Target, a suppressor of fused domain protein from Bacillota: GDFWHFVSYGLSELYTKESTDSEYSGYGIELTFKLKKSTNDEEEIKNGCGLLQYVARYIFKTGKVVLPEEYIYMKQTVGIDIQQKSKLTGFLTASDNLAKPLDTPHGKVEFVTLIGATDAELRSVYESETSKLEVRKLLQELGNQITDYNRPVS

Starting nanobody: QVKLQESGGGLVQPGGSLRLSCASSVPISTLDFMGWYRQAPGKQRELVAGILRNGDIIYADSVKGRFTISRDDAKNTVFLQMNSLTTEDTAVYYCNADSWTRGVLSEYWGQGTQVTVSS

This is the structural model for those sequences.
């Protein structure tokens, strides 16, 4: 179906410069976010850009690398949508299935997509002894990388 | 759960100096970022300076060369030495800490301390 595809810019140079001193060497990353289109999307488009900028700010401030099959649990009670009514309160991550890796003068860049997740899903991953496997299970159950703020939740 | 307490704000003349302190209720070695933001009336809160866990330091362009951030792990405290102050530095200064551990992103803020630069 129809969706918006948001792509960040500039994160890959930060990770490339730190690869010699960190656990994560080699490739830089950029963030993406795919959001199902709805009626009157203007505010949600601005919000989607803001969500990417929000996560990017924390990567910059913490120096942490965001990899596929991880998660971002903000322990918030409000949704990530502009009206804060969605049950999706954080993100799972995956390799973007549409934005393929690029070779640049600064090295290879990979795209990591943020996929909206519920508090229950994020808590199950946080409490798991094998969080990466739990993320894989959830990603398989979702079946696609498009965030739908109104998707049915169990 | 992490509590941050600022101190050291006050009134100072242009060209003067102040030293802000931020005490943490937890060892600062467990935090990924500690630093300072400021907010002047009618303006957005802006990053002033920060220290990452690996020791890297960030400064806003407007304060570089005038402000110095440092940390004392034994006291669980981060300091901001502010020199050559101007009226443009007048703001509420907030201590901030971030943690990103096991996928959990947590953000902590102090209550703020007023810095006023005026003659």
């Amino acid at each position: 179906g129809d969706f918006w595809h948001f792509v960040s810019y500039g994160l890959s140079e930060l990770y490339t410069k730190e690869s010699t001193d960190s656990e994560y060497s080699g490739y830089g990353i950029e963030l993406t976010f795919k959001l199902k289109k709805s009626t009157n999307d203007e505010e949600e488009i601005k919000n989607g850009c803001g969500l990417l900028q929000y996560v990017a700010r924390y990567i910059f401030k913490t120096g942490k690398v965001v990899l596929p099959e991880e998660y971002i649990y903000m322990k918030q009670t409000v949704g990530i949508d502009i009206q804060q009514k969605s049950k999706l309160t954080g993100f799972l991550t995956a390799s973007d299935n549409l934005a393929k890796p690029l070779d640049t003068p600064h090295g290879k860049v990979e795209f990591v997509t943020l996929i909206g997740a519920t508090d229950a899903e994020l808590r199950s991953v946080y409490e798991s002894e094998t969080s990466k496997l739990e993320v894989r299970k959830l990603l398989q159950e979702l079946g696609n990388q498009i965030t739908d703020y109104n998707r049915p939740v169990s | 759960q992490v509590k941050l307490q600022e101190s050291g704000g006050g009134l100072v003349q242009p060209g003067g100096s102040l030293r802000l302190s931020c005490a943490s209720s937890v060892p600062i070695s467990t935090l990924d970022f500690m630093g300072w933001y400021r907010q002047a009336p009618g303006k957005q809160r802006e990053l002033v300076a920060g220290i990452l866990r690996n020791g890297d330091i960030i400064y806003a362009d407007s304060v570089k060369g005038r402000f110095t951030i440092s940390r004392d792990d034994a006291k669980n405290t981060v300091f901001l030495q502010m020199n050559s102050l101007t009226t443009e530095d007048t703001a509420v200064y907030y201590c901030n800490a971030d943690s990103w551990t096991r996928g959990v992103l947590s953000e902590y803020w102090g209550q703020g301390t007023q810095v006023t630069v005026s003659s």

The site combines a target helix bearing Y54, R57, Y58, F60, K61 and T62, the following loop through G63, K64 and V66, a stretch from Y71 to K75, and Y126. Initially the binder surrounds target K61 with F33, Y37, L52, N96 and D98, while its CDR3 runs alongside target Y71 to K75. Numbering is sequential along each chain and follows no antibody scheme.

All structures and effects here come from computation, with nothing measured by experiment. Each round mutates the reference, meaning the best design so far.

Round 1 makes W100L in CDR3, and predicted affinity is lower than that of the reference. The tryptophan lies against target Y58, I59, T62, K64, V66 and I72. The variant has no reliable pose, but the smaller leucine presumably covers less of that patch in this background.

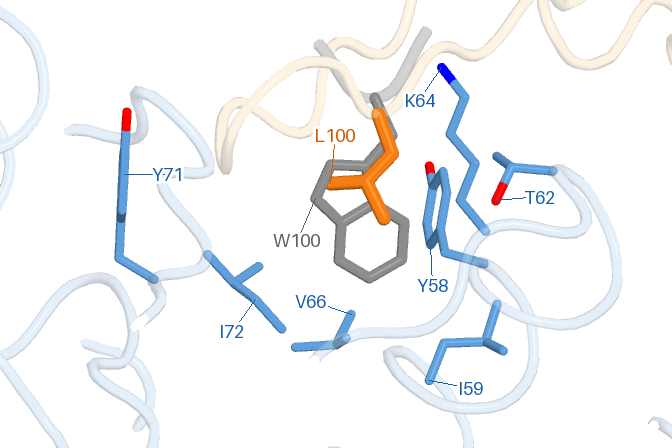
W100L beside target Y58, K64, V66 and I72, with the old side chain gray, the new one orange and target residues blue. In every panel, a dashed line is a polar contact in that particular model; the discussion ignores those that don't recur across predictions.

Round 2 tries G103K, which is predicted to bind far more weakly than the reference. This CDR3 glycine forms a backbone-to-backbone hydrogen bond with target Y73. The variant cannot be placed with confidence, and such close pairing may leave little room for a side chain.

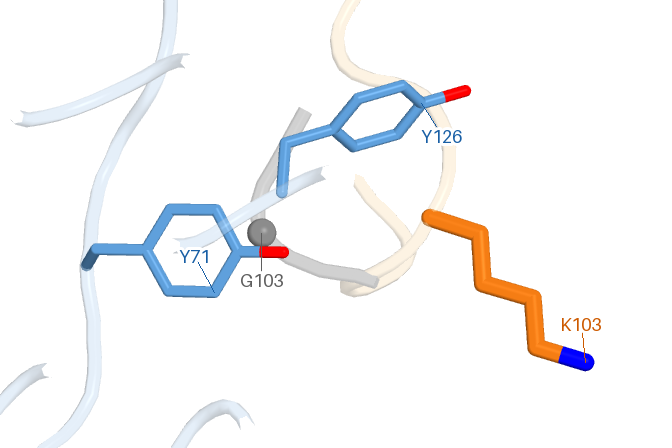
G103K overlaid on the reference pose, near target Y71 and Y126.

Round 3 introduces D56M in CDR2, and the mutation is expected to weaken binding. The aspartate only grazes target E18, and the variant's placement is uncertain, so the contacts do not explain the loss.

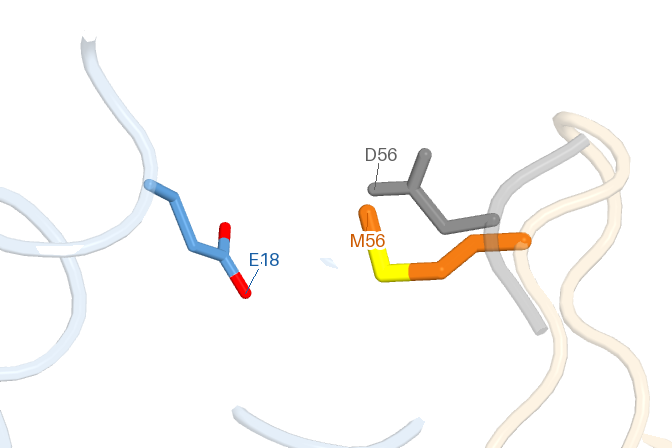
D56M near target E18.

In round 4, G103F gives poorer predicted recognition of the target. No dependable pose emerges. An aromatic ring fails to replace glycine just as lysine does, which points to size or backbone flexibility more than charge.

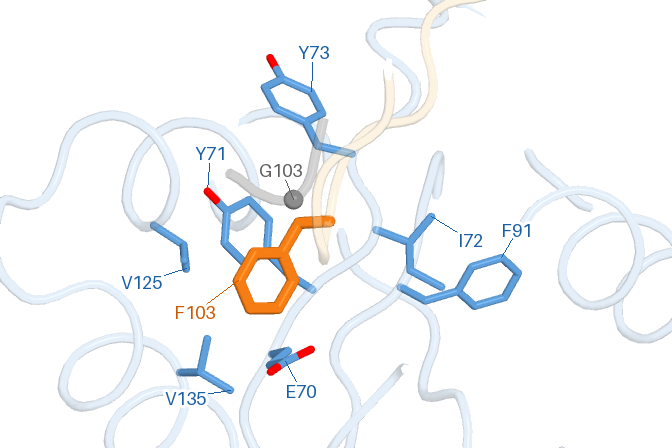
G103F overlaid on the reference pose, near target Y71, I72 and Y73.

Round 5 combines G103Y, V104P and L105N, and computed affinity falls. In the reference, binder V104 rests on target Y73, K75 and Y126, while L105 packs against Y58, I72 and M74 and pairs with the Y73 backbone. The variant's pose is unresolved, and the loss cannot be assigned to any one mutation.

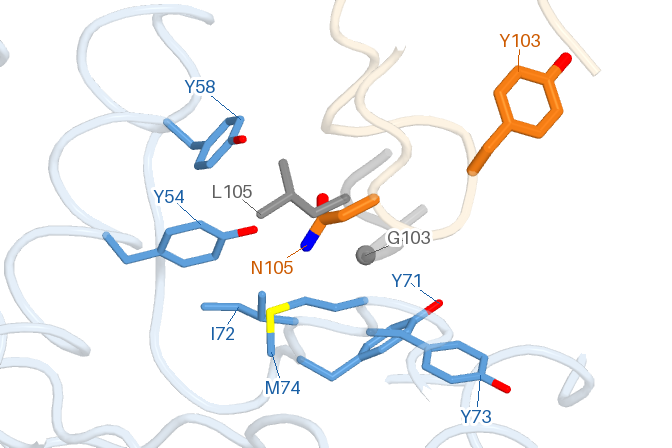
L105N and G103Y overlaid on the reference pose, near target Y58 and Y71 to M74.

Round 6 tests F33W in CDR1, and the variant is modelled as the weaker binder. The phenylalanine lies against target K61. There is no trustworthy pose for the tryptophan, whose larger ring may crowd the other binder residues around that lysine.

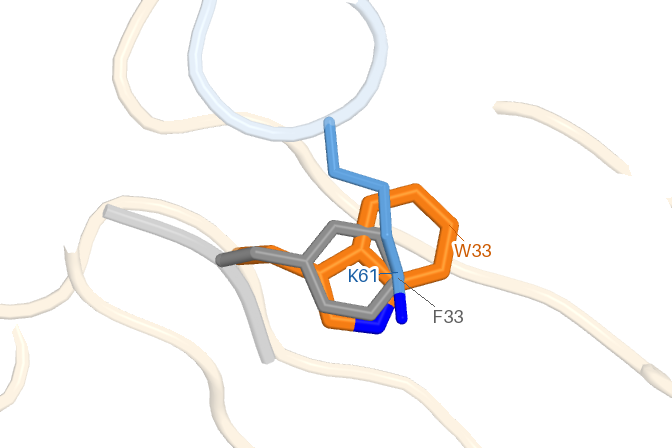
F33W beside target K61.

Round 7 makes L105Y, which is expected to weaken binding. Leucine sits among target Y58, I72 and M74, and the variant finds no convincing pose. A long ring with a polar tip may fit this largely nonpolar spot poorly.

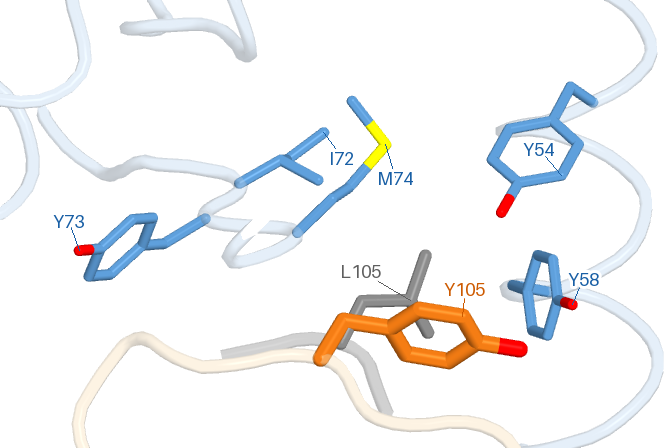
L105Y overlaid on the reference pose, near target Y54, Y58, I72 and M74.

In round 8, D98L in CDR3 gives far better predicted recognition and becomes the reference. The aspartate packs on target Y58 and forms a salt bridge with K61. Leucine packs on Y58, K61 and T62, and binder E107 now supplies a salt bridge to K61. The likely benefit is that leucine covers the ring and the lysine's hydrocarbon stem while the charged tip still has a partner.

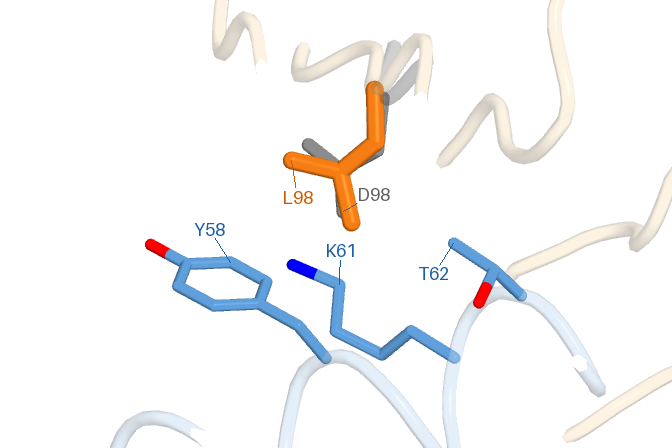
D98L against target Y58, K61 and T62.

Round 9 tries I58F in CDR2, and predicted affinity is about the same, so the reference keeps isoleucine. Both side chains lean on target F60, and the ring finds no new partner.

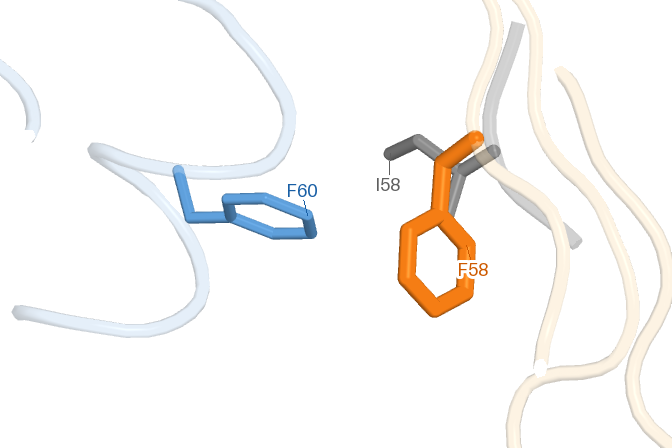
I58F beside target F60.

Round 10 combines F33E, L98Q and V104F, giving a far weaker predicted binder than the reference. Binder F33 and L98 both pack on target K61, and V104 lies by Y73, K75 and Y126. With no reliable pose, the loss of nonpolar cover around K61 is a plausible cause, though added bulk at 104 could also matter.

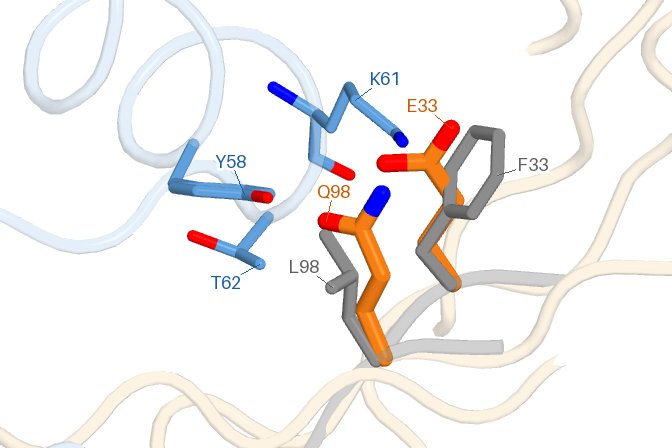
L98Q and F33E overlaid on the reference pose, near target Y58, K61 and T62.

Round 11 makes I58K, L98D and W100F, which together are expected to weaken binding. Binder K58 still packs on target F60 and adds a hydrogen bond to its backbone. F100 holds target K64, V66 and I72 but lacks tryptophan's reach to Y58, I59 and T62. D98 regains its salt bridge with K61, and binder E107 loses its own. Undoing round 8 probably contributes, although the effects are not separated.

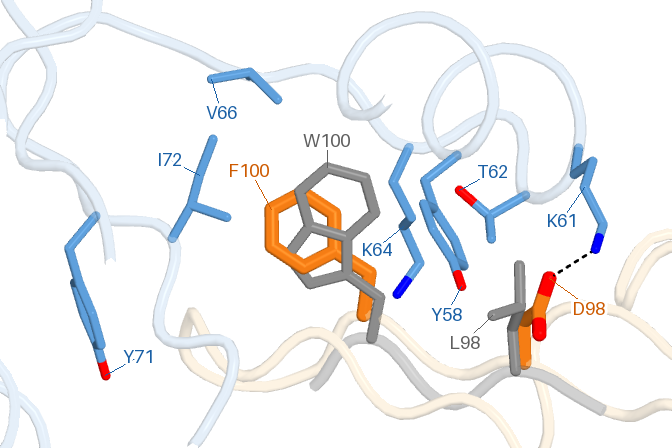
W100F and L98D near target Y58, K61, K64, V66 and I72.

In round 12, L105P gives far poorer predicted recognition. Proline has no amide hydrogen and restricts the backbone, so it may disturb the leucine's pairing with target Y73 in this version of the loop. The variant's pose is too uncertain to confirm that.

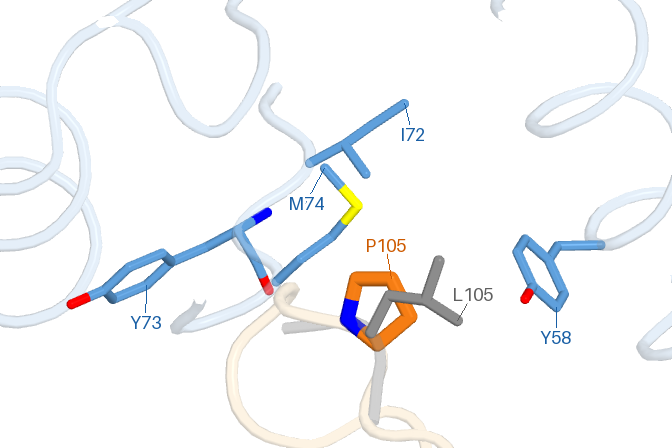
L105P overlaid on the reference pose, near target Y58, I72, Y73 and M74.

Round 13 combines D32E, V104T and L105I, and computed affinity is far lower. Binder E32 keeps the salt bridge with target K64 and adds packing on it, and T104 keeps valine's partners. I105 retains the backbone bond to Y73 but loses M74, while binder W100 loses I72. Looser CDR3 packing may contribute, but these modest changes do not fully explain so large a drop.

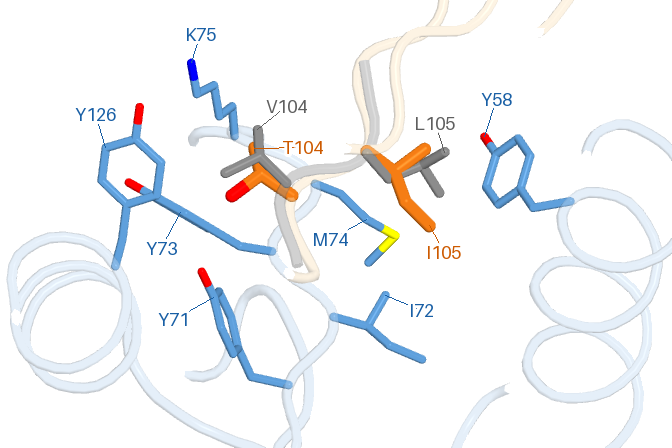
L105I and V104T near target Y58, I72, Y73, M74, K75 and Y126.

Round 14 tests L52R in CDR2, which is predicted to be the stronger binder and becomes the reference. Arginine keeps leucine's packing on target K61 and T62, extends to G63, forms a salt bridge with E18 and hydrogen bonds to the backbone of F60 and K61. Its positive tip likely suits the carbonyls exposed at the end of the helix. Elsewhere, binder D32 gains packing on target K64 and W100 loses T62.

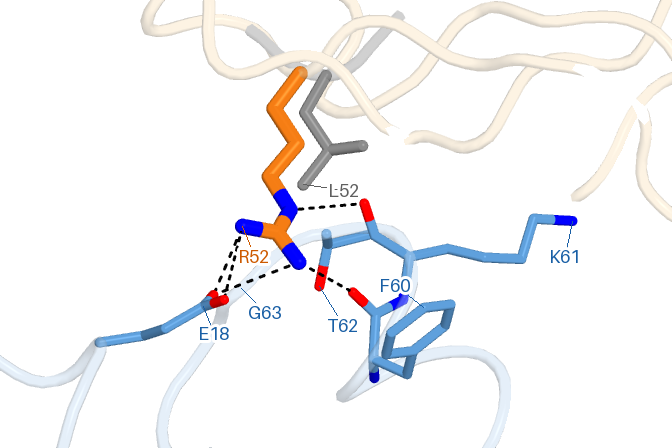
L52R near target E18, F60, K61, T62 and G63.

Round 15 combines W100L, L105P and S106E, which are expected to strengthen binding and are all carried forward. L100 keeps a backbone hydrogen bond and packing with target K64 but gives up Y58, I59, V66 and I72. P105 loses the backbone bond to Y73, retains Y58, I72 and M74, and adds Y54. E106 brushes Y58, where serine has no steady contact, and binder E107 lets go of Y58.

W100L and L105P each lower predicted affinity when made alone in earlier references. They may accommodate each other here, or depend on E106 or the mutations kept since, and no variant distinguishes these possibilities.

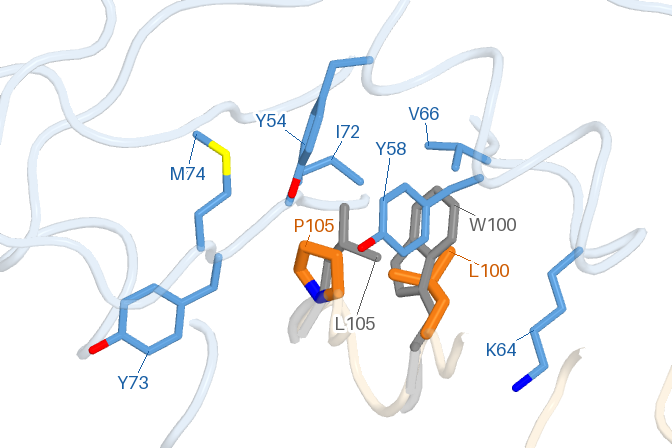
W100L and L105P near target Y54, Y58, K64, I72 and M74.

In round 16, R52G, S99R and E106Q together give far poorer predicted recognition, and no dependable pose. In the current reference, binder R52 hydrogen bonds to target Y27, in place of the E18 salt bridge, and still holds the end of the helix. Binder S99 and E106 only skim target Y58. Losing the arginine is a likely cause, though it is not isolated.

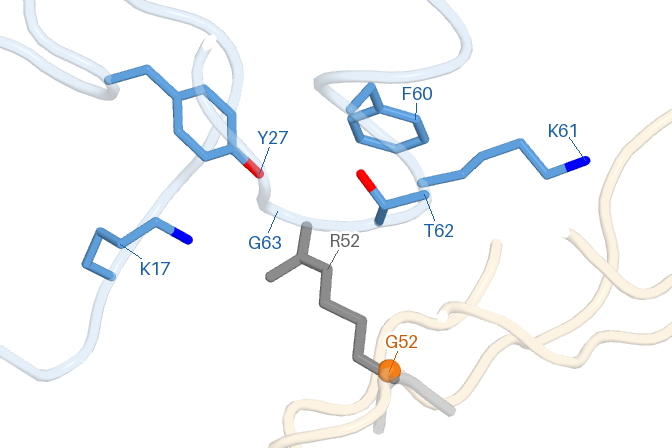
R52G overlaid on the reference pose, near target Y27 and F60 to G63.

The best design is the round 15 variant, carrying L52R, D98L, W100L, L105P and S106E. It has a confidently modelled interface and is predicted to bind far better than the start.

Final sequence: QVKLQESGGGLVQPGGSLRLSCASSVPISTLDFMGWYRQAPGKQRELVAGIRRNGDIIYADSVKGRFTISRDDAKNTVFLQMNSLTTEDTAVYYCNALSLTRGVPEEYWGQGTQVTVSS

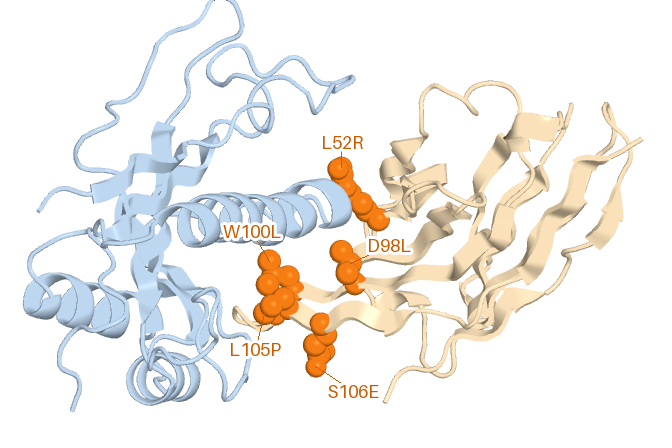
The final complex, with the target pale blue, the binder pale orange and side chains that differ from the start as orange spheres.

The predictions favor a binder that encloses target K61, with F33 and L98 for packing, Y37 and N96 for hydrogen bonds, and E107 for salt bridges to both K61 and R57. Arginine is preferred over leucine at binder position 52, where it reaches the backbone at the helix end. An acidic residue at 32 pairs with target K64, and either isoleucine or phenylalanine at 58 covers F60.

Along target Y71 to K75 and Y126, the favored CDR3 keeps R102, G103 and V104, with a compact nonpolar residue at 105. Positions 100 and 105 depend on context: tryptophan and leucine serve in the earlier designs, while leucine and proline are favored only as a set with E106 in the R52, L98 background. The predictions argue against large side chains at 103, tryptophan at 33, methionine at 56, tyrosine at 105 and a return to aspartate at 98.